Pairing a Three-Helix Minibinder with Subunit F of an Archaeal A-Type ATP Synthase

The surface covered here is a largely nonpolar patch, where the edge of a β-sheet meets helices on either side, with an arginine and some acidic loop residues near its rim. It belongs to subunit F of an archaeal A-type ATP synthase, a rotary enzyme, and the sequence shown may be one domain of that subunit. The binder is a minibinder of 93 residues folded as three helices. Nothing here was measured: the structures are models, and the effects on binding are predictions obtained by scoring those modelled interfaces.

Target sequence: MEIGVVGRNMFTTGFRLVGVHKWFQVDDEVSSEQAVAQALKDREIGVLVIHDTEWQELEEKTQMHLNNSVHPTVIAIGAEVDDSLRDRIRTAVGVDLWK
Starting binder sequence: NKIKKIKKKLKKKAENLLEFIEEMKEAVEEKAEEGDEILVEVVEEILEKAEKKVKTIKKNIKVSDDISLLIKYRRELQLIYDAVFNLVNAFLQ

Co-folded model of the target and the binder:
């Protein structure tokens, strides 16, 4: 059971660095719909992560399909930061402030 | 001297990221009982790989004299942070 990632270059590159083998890059030539369609063809992907930007570009029926999907379990990376994670972020603030 | 300052700053950022990853492991463990077993295993595996990658980058920063490589390592640390943060944040939701 593997993780798959849908997103633009910056998003997918980070996951590739941490060992994700299955990524589906969105760019000027590959739409969000096309990337998702390719990801869903891979039966070994049990968890599919999609960036919120690409999620918003999907047709409503595609979003509904993904929301109802059990395999893969689809996670859209959204805006809200979990409260417990917010507290822990303070130890890594230096990483975010690349001044 | 500028290279030495850059390396010192980057090594500290890598150390902070290692501490952050350890915090993320703890957050995931606290929620593991409630989570999908497969999702938990995937997230934990990625956290272990992220930790290993950051340790490698930290080692490479120490031995590097090349500004272009140091800039690349800085970018890699930021990308790893973003991936770990996004994945764990989504897991905790």
């Amino acid at each position: 059971m593997e993780i798959g990632v849908v997103g633009r270059n910056m998003f997918t590159t980070g996951f590739r660095l941490v060992g994700v083998h299955k990524w589906f890059q969105v760019d000027d030539e590959v739409s969000s719909e096309q990337a998702v369609a390719q990801a869903l063809k891979d039966r070994e992907i049990g968890v599919l992560v999609i960036h919120d930007t690409e999620w918003q570009e999907l047709e409503e029926k595609t979003q509904m399909h993904l929301n109802n999907s059990v395999h893969p379990t689809v996670i859209a990376i959204g805006a809200e930061v979990d409260d417990s994670l917010r507290d822990r972020i303070r130890t890594a603030v230096g990483v975010d402030l690349w001044k | 001297n500028k290279i030495k300052k850059i390396k010192k700053k980057l090594k500290k950022k890598a150390e902070n990221l290692l501490e952050f990853i350890e915090e993320m492991k703890e957050a995931v463990e606290e929620k593991a009982e409630e989570g999908d077993e497969i999702l938990v295993e995937v997230v934990e595996e990625i956290l272990e790989k992220a930790e290993k990658k950051v340790k490698t980058i930290k080692k490479n920063i120490k031995v590097s004299d090349d500004i272009s490589l140091l800039i690349k390592y800085r970018r890699e640390l930021q990308l790893i942070y973003d991936a770990v943060f996004n994945l764990v944040n989504a897991f905790l939701q």

On the target, Ile3, Val47, Ile75 and Ile77 lie in strands, while Phe11, Phe15, Leu17 and Val18 lie in a helix beside them. A second helical region supplies Leu85, Arg88, Ile89 and Val93, and Leu97 and Trp98 sit near the end of the chain. In the starting model, binder helix 1 lies along Arg88 and Trp98, helix 2 covers Ile3 and Val18, and helix 3 runs through the middle. Each mutant below is compared with the working design, which changes only when a mutant surpasses it.

1. The first mutant is E19T + E76L. On helix 1, the binder's Glu19 comes only marginally near the target's Thr91; on helix 3, Glu76 lies against Leu17. The double mutant is expected to be a much weaker binder, so the starting design remains the working design. The model no longer places the binder reliably, so no new contacts can be read. A leucine beside Leu17 looks reasonable on polarity alone, so the contacts do not explain the drop, and the two mutations cannot be separated.

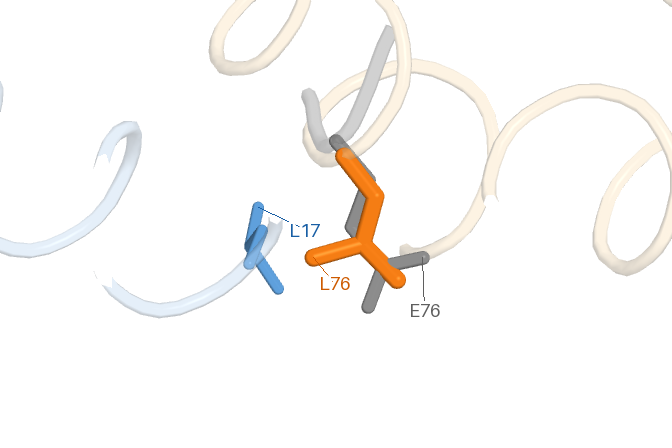
Close-up of E76L beside target residue Leu17, with the old side chain in gray, the new one in orange and the target's residues in blue. Throughout, dashed lines are the polar contacts of just the one model drawn; the text follows the consensus of the predictions, so the two can differ.

2. Next comes K13R + I21L, both on helix 1. The side chain of Lys13 hydrogen-bonds to the backbone of the target's Leu97 and packs against Trp98, whereas Ile21 has no steady contact with the target. Predicted affinity is essentially unchanged, and the working design stays. Arg13 hydrogen-bonds to the backbone of Leu97 and Lys99, and Leu21 still touches nothing. Both residues at position 13 are long and positively charged, which probably explains why they are interchangeable here.

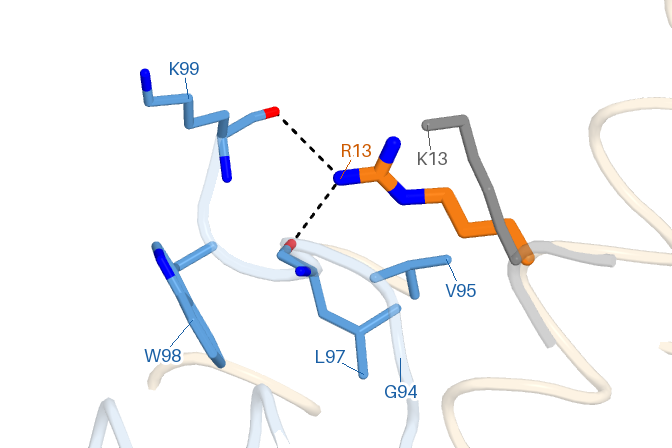
Close-up of K13R near target residues Gly94, Val95, Leu97, Trp98 and Lys99.

3. The third mutant, K49G + A90K, alters two helices. Lys49 on helix 2 packs against the target's Val18, and Ala90 on helix 3 just grazes Ile75 and Ile77. This mutant is superior by the score and becomes the working design. Gly49 hardly reaches Val18, but the side chain of Lys90 hydrogen-bonds to the backbone of Ala76 and packs on Ile77. Lysine offers both a long nonpolar stretch and a charged end, which may suit this strand, though the pair leaves the credit unassigned.

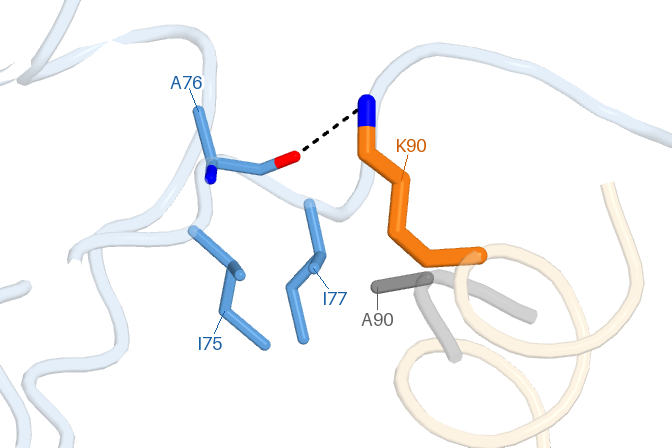
Close-up of A90K beside target residues Ile75, Ala76 and Ile77.

4. V42A is a single mutation in the middle of helix 2, where Val42 packs on the target's Ile3 and Val47. The mutant is expected to be a stronger binder, and it is carried forward. Ala42 keeps both contacts despite its smaller size. Nearby, Ile46 now meets Phe15 and Val20 instead of Val18, while the hydrogen bond from Lys90 drops out of this model. A slimmer side chain may let the helix settle better against the strands, but the contacts alone do not prove it.

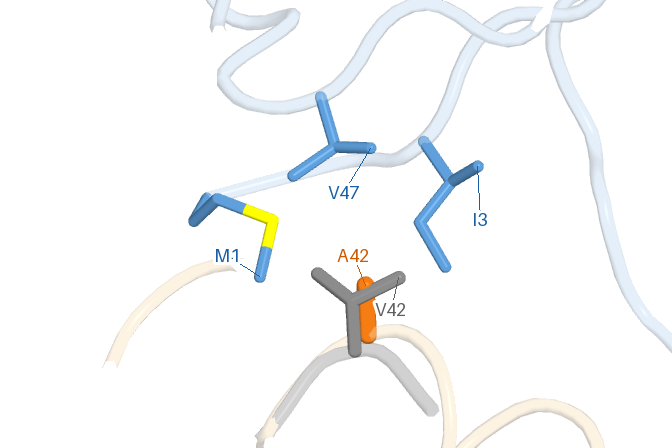
Close-up of V42A against target residues Met1, Ile3 and Val47.

5. In F20A + N86M, one side chain shrinks and another becomes nonpolar. Phe20 on helix 1 packs on the target's Ile89 and Leu97; Asn86 on helix 3 lies against Ile77 and Gly78. By the score the double mutant is superior, and it replaces the working design. Ala20 makes only slight contact with Ile89, Val93 and Leu97, whereas Met86 keeps Ile77 and Gly78 and adds Phe11. Exchanging a polar side chain for a nonpolar one plausibly suits that greasy site, although the benefit cannot be divided between the two mutations.

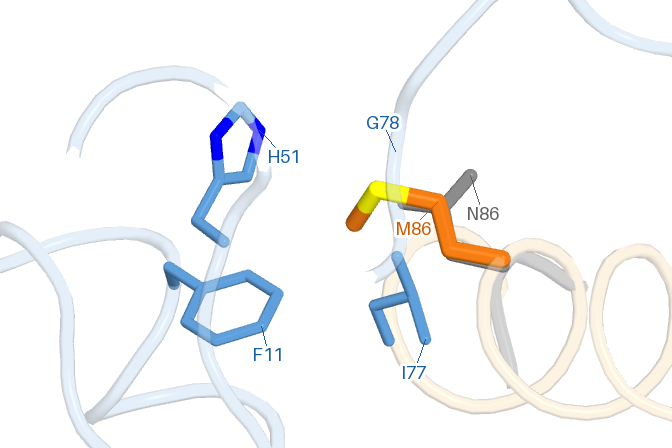
Close-up of N86M near target residues Phe11, His51, Ile77 and Gly78.

6. I80W places a large aromatic ring on helix 3, where Ile80 packs on the target's Leu17 and Val18. Predicted affinity is far lower, and the working design is kept. The model gives no trustworthy placement for this mutant, so its contacts are unknown. Because the mutation stands alone, the loss belongs to it; tryptophan is much bulkier than isoleucine and probably does not fit in this space.

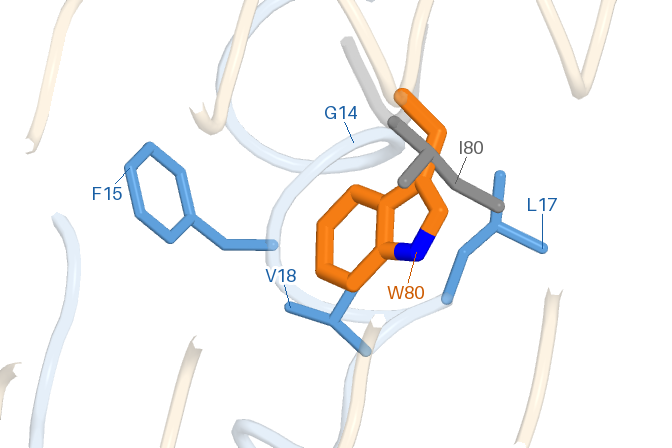
Close-up of I80W laid onto the earlier design's pose, with target residues Gly14, Phe15, Leu17 and Val18.

7. The mutant N16H + A83G touches both edges of the patch. Asn16 on helix 1 packs on the target's Val93, and Ala83 on helix 3 packs on Gly14 and Phe15. The score hardly separates this mutant from the working design, which stays in place. His16 spreads over Val93, Val95 and Leu97, while Gly83 only skims Phe15 and Ile77, and Leu79 loses Leu17. The larger ring at one position may offset the missing side chain at the other.

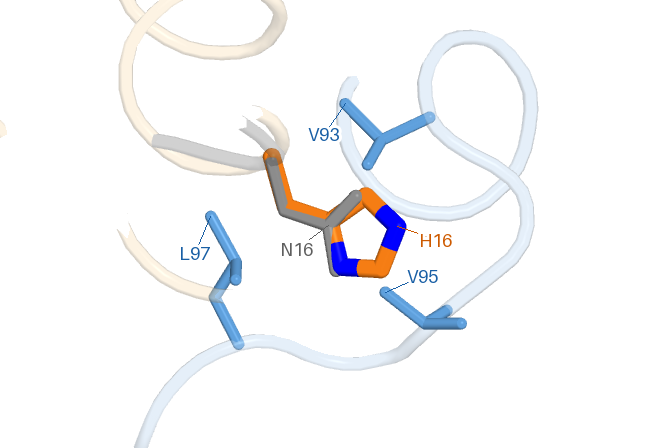
Close-up of N16H beside target residues Val93, Val95 and Leu97.

8. I46L + V84M changes two nonpolar residues into others. Ile46 on helix 2 packs on the target's Ile3, Phe15 and Val20; Val84 on helix 3 has no steady contact. Predicted affinity stays level, so the working design is unchanged. Leu46 holds Ile3 and Phe15 but trades Val20 for Val18, and Met84 reaches Phe15 and Val18. Contacts from Ile38, Asn89 and Leu92 disappear elsewhere, which may cancel what the longer methionine adds.

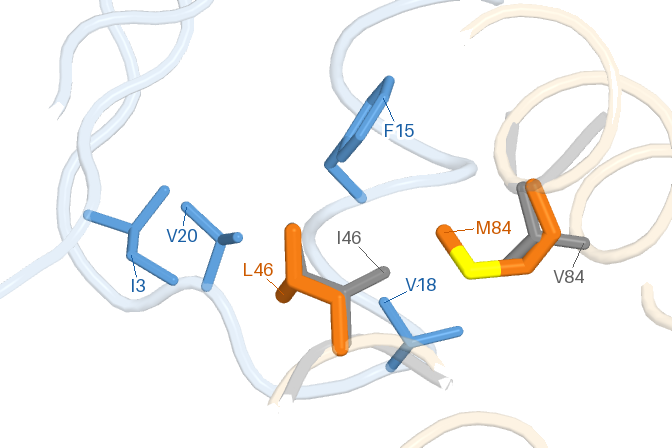
Close-up of I46L and V84M with target residues Ile3, Phe15, Val18 and Val20.

9. E44Q + R75L involves Glu44 on helix 2 and Arg75 on helix 3, neither of which holds a steady contact in the working design. The mutant is expected to bind about as well as its parent and is not carried forward. Gln44 still touches nothing on the target, while Leu75 packs on Met10. That nonpolar pairing is sensible chemistry, but one added contact is apparently too little to register.

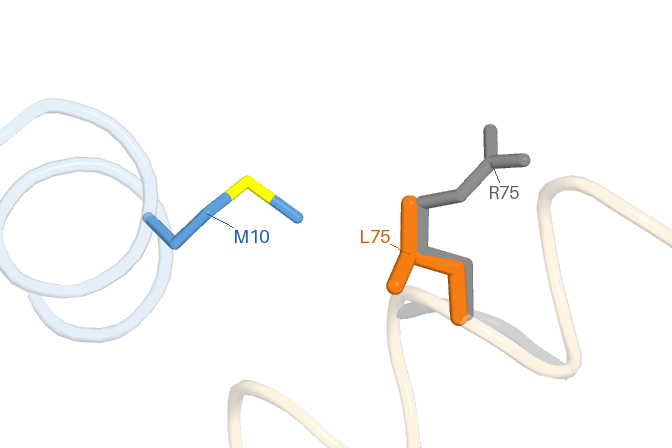
Close-up of R75L near target residue Met10.

10. With E23V + Y81F, a charge and a hydroxyl are removed. Glu23 on helix 1 forms a salt bridge with the target's Arg88 and also packs on Ala92; Tyr81 on helix 3 packs on Leu97 and Trp98. No real difference in predicted affinity results, and the working design stands. Val23 packs on Arg88 and Ile89, and Phe81 keeps both of tyrosine's contacts. Glu26 now forms a salt bridge with Arg88, which may make up for the charge lost at position 23.

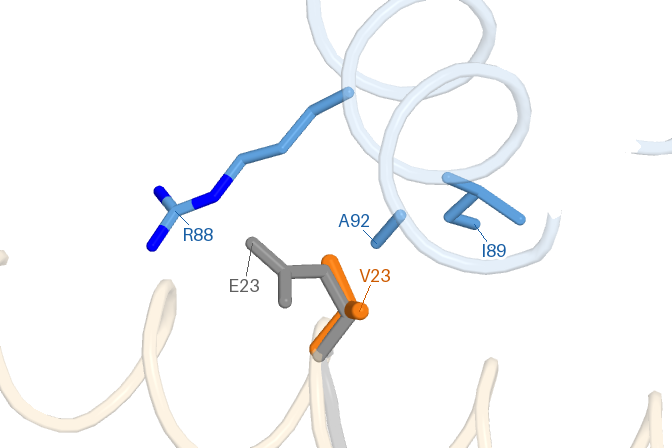
Close-up of E23V beside target residues Arg88, Ile89 and Ala92.

11. L17Y + E51Q pairs a position at the rim of the interface with one outside it. Leu17 of the binder's helix 1 comes only faintly near the target's Leu97, and Glu51 on helix 2 has no steady contact. The mutant scores on a par with the working design, which remains. Tyr17 packs properly on Leu97, and Gln51 stays idle. Around Trp98, Phe85 gains a contact while Lys13, Leu77 and Gln78 lose theirs, so the tyrosine's gain may be balanced by that exchange.

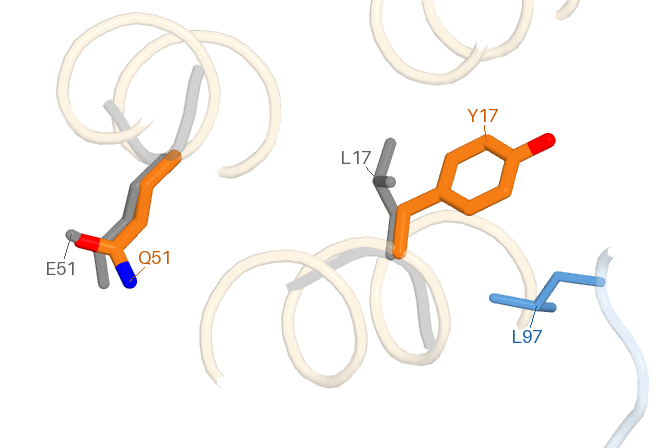
Close-up of L17Y and E51Q, with target residue Leu97.

12. Y81F + K90L changes two helix 3 residues. Tyr81 packs on the target's Leu97 and Trp98; Lys90 packs on Ile75 and Ile77, and its side chain hydrogen-bonds to the backbone of Ala76. This mutant is expected to be a weaker binder, and the working design is retained. Phe81 keeps its contacts, and Leu90 still packs on both isoleucines but cannot form the hydrogen bond. That lost polar contact is a likely cause, though this pair alone cannot settle it.

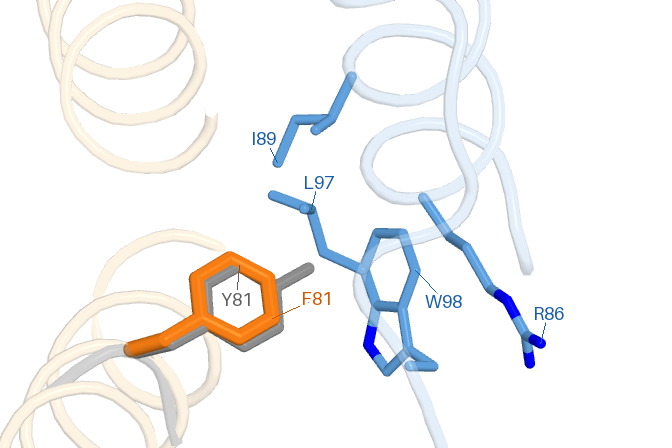
Close-up of Y81F near target residues Arg86, Ile89, Leu97 and Trp98.

13. K13L + A27L adds two leucines to helix 1. Lys13 packs on the target's Trp98, and Ala27 only brushes Arg88. The outcome is a tie by the score, leaving the working design as it was. Leu13 still packs on Trp98, and Leu27 now packs on Arg88, but the salt bridge between Glu30 and Arg88 is gone. New nonpolar contact and lost charge pairing may roughly cancel.

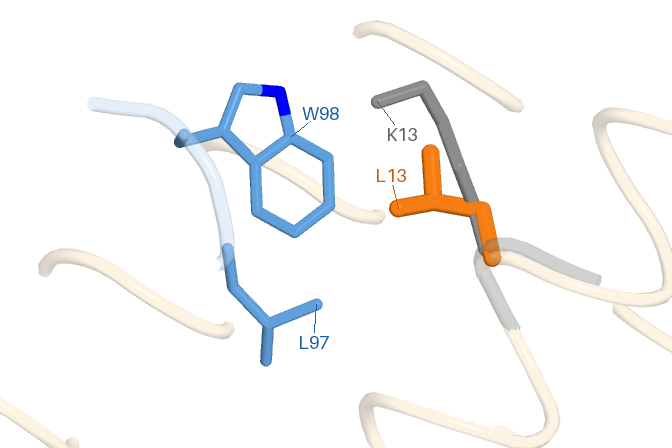
Close-up of K13L with target residues Leu97 and Trp98.

14. In L87M + Q93S, Leu87 on helix 3 packs on the target's Phe15, Ile75 and Ile77, while Gln93, at the chain's end, is only loosely near Glu80 and Asp82. Predicted affinity does not move appreciably, and the working design is kept. Met87 retains all three contacts and adds Val49; Ser93 has none. Leucine and methionine are both nonpolar and similar in size, which probably accounts for the small effect.

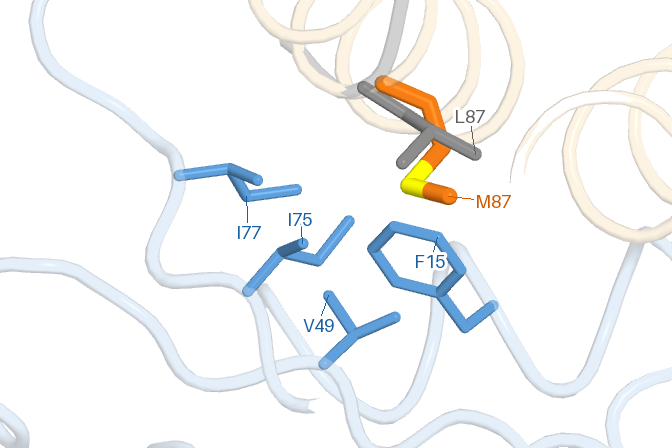
Close-up of L87M against target residues Phe15, Val49, Ile75 and Ile77.

15. I46L + Y81F combines two mutations already met in other pairs. Ile46 packs on the target's Ile3, Phe15 and Val20, and Tyr81 on Leu97 and Trp98. Once more the mutant is no better and no worse than the working design, which holds its place. Leu46 keeps its three contacts and adds Val18, and Phe81 keeps both of its own. Leucine and isoleucine have the same size and polarity, so a near-neutral exchange is unsurprising.

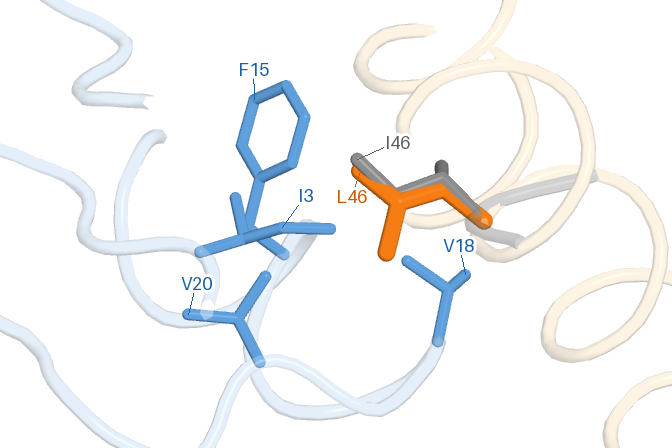
Close-up of I46L near target residues Ile3, Phe15, Val18 and Val20.

16. Y81F is now tested alone, again removing only the hydroxyl of a tyrosine that packs on the target's Leu97 and Trp98. Predicted affinity is about the same, and the working design is not replaced. Phe81 makes the same two contacts, so the aromatic ring seems to matter more than the hydroxyl. This also makes K90L the likelier source of the weakness in mutant 12, unless the two mutations act together.

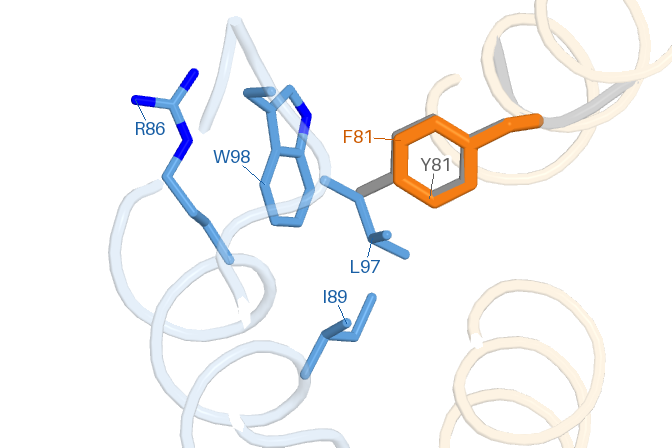
Close-up of Y81F alone, with target residues Arg86, Ile89, Leu97 and Trp98.

The best design overall is the mutant from paragraph 5, which carries F20A, V42A, K49G, N86M and A90K. It is predicted to be a far stronger binder than the starting design.

Final binder sequence: NKIKKIKKKLKKKAENLLEAIEEMKEAVEEKAEEGDEILVEAVEEILEGAEKKVKTIKKNIKVSDDISLLIKYRRELQLIYDAVFMLVNKFLQ

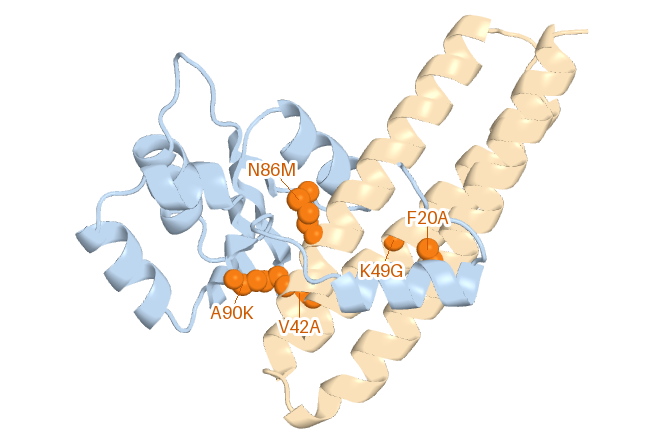
The whole final complex, with the target in pale blue, the binder in pale orange and the side chains that differ from the start as orange spheres.

What does this target want from a binder? The predictions favor a nonpolar core of moderate size. On helix 2, alanine at position 42 suits Ile3 and Val47 better than valine does, and position 46 accepts isoleucine or leucine. On helix 3, Leu79, Ile80 and Leu87 cover the Met10 to Val18 helix and the neighboring strands; methionine also serves at 87, but tryptophan at 80 is strongly disfavored. Methionine at 86 belongs to a favorable pair, so its own share is unproven.

Polar groups help where they have a partner. Lysine at 90 combines packing on Ile75 and Ile77 with a hydrogen bond to the backbone of Ala76, and replacing it with leucine is probably harmful. Acidic residues on helix 1 suit Arg88, though no single one is shown to be essential. Near Trp98, position 81 needs an aromatic ring more than a hydroxyl, while position 13 tolerates lysine, arginine or, in a pair, leucine. The combination of E19T and E76L is best avoided, even though its fault cannot be traced to either mutation. Finally, extra contacts at the rim, as at positions 17 and 75, bring no predicted gain, so fit in the core deserves attention first.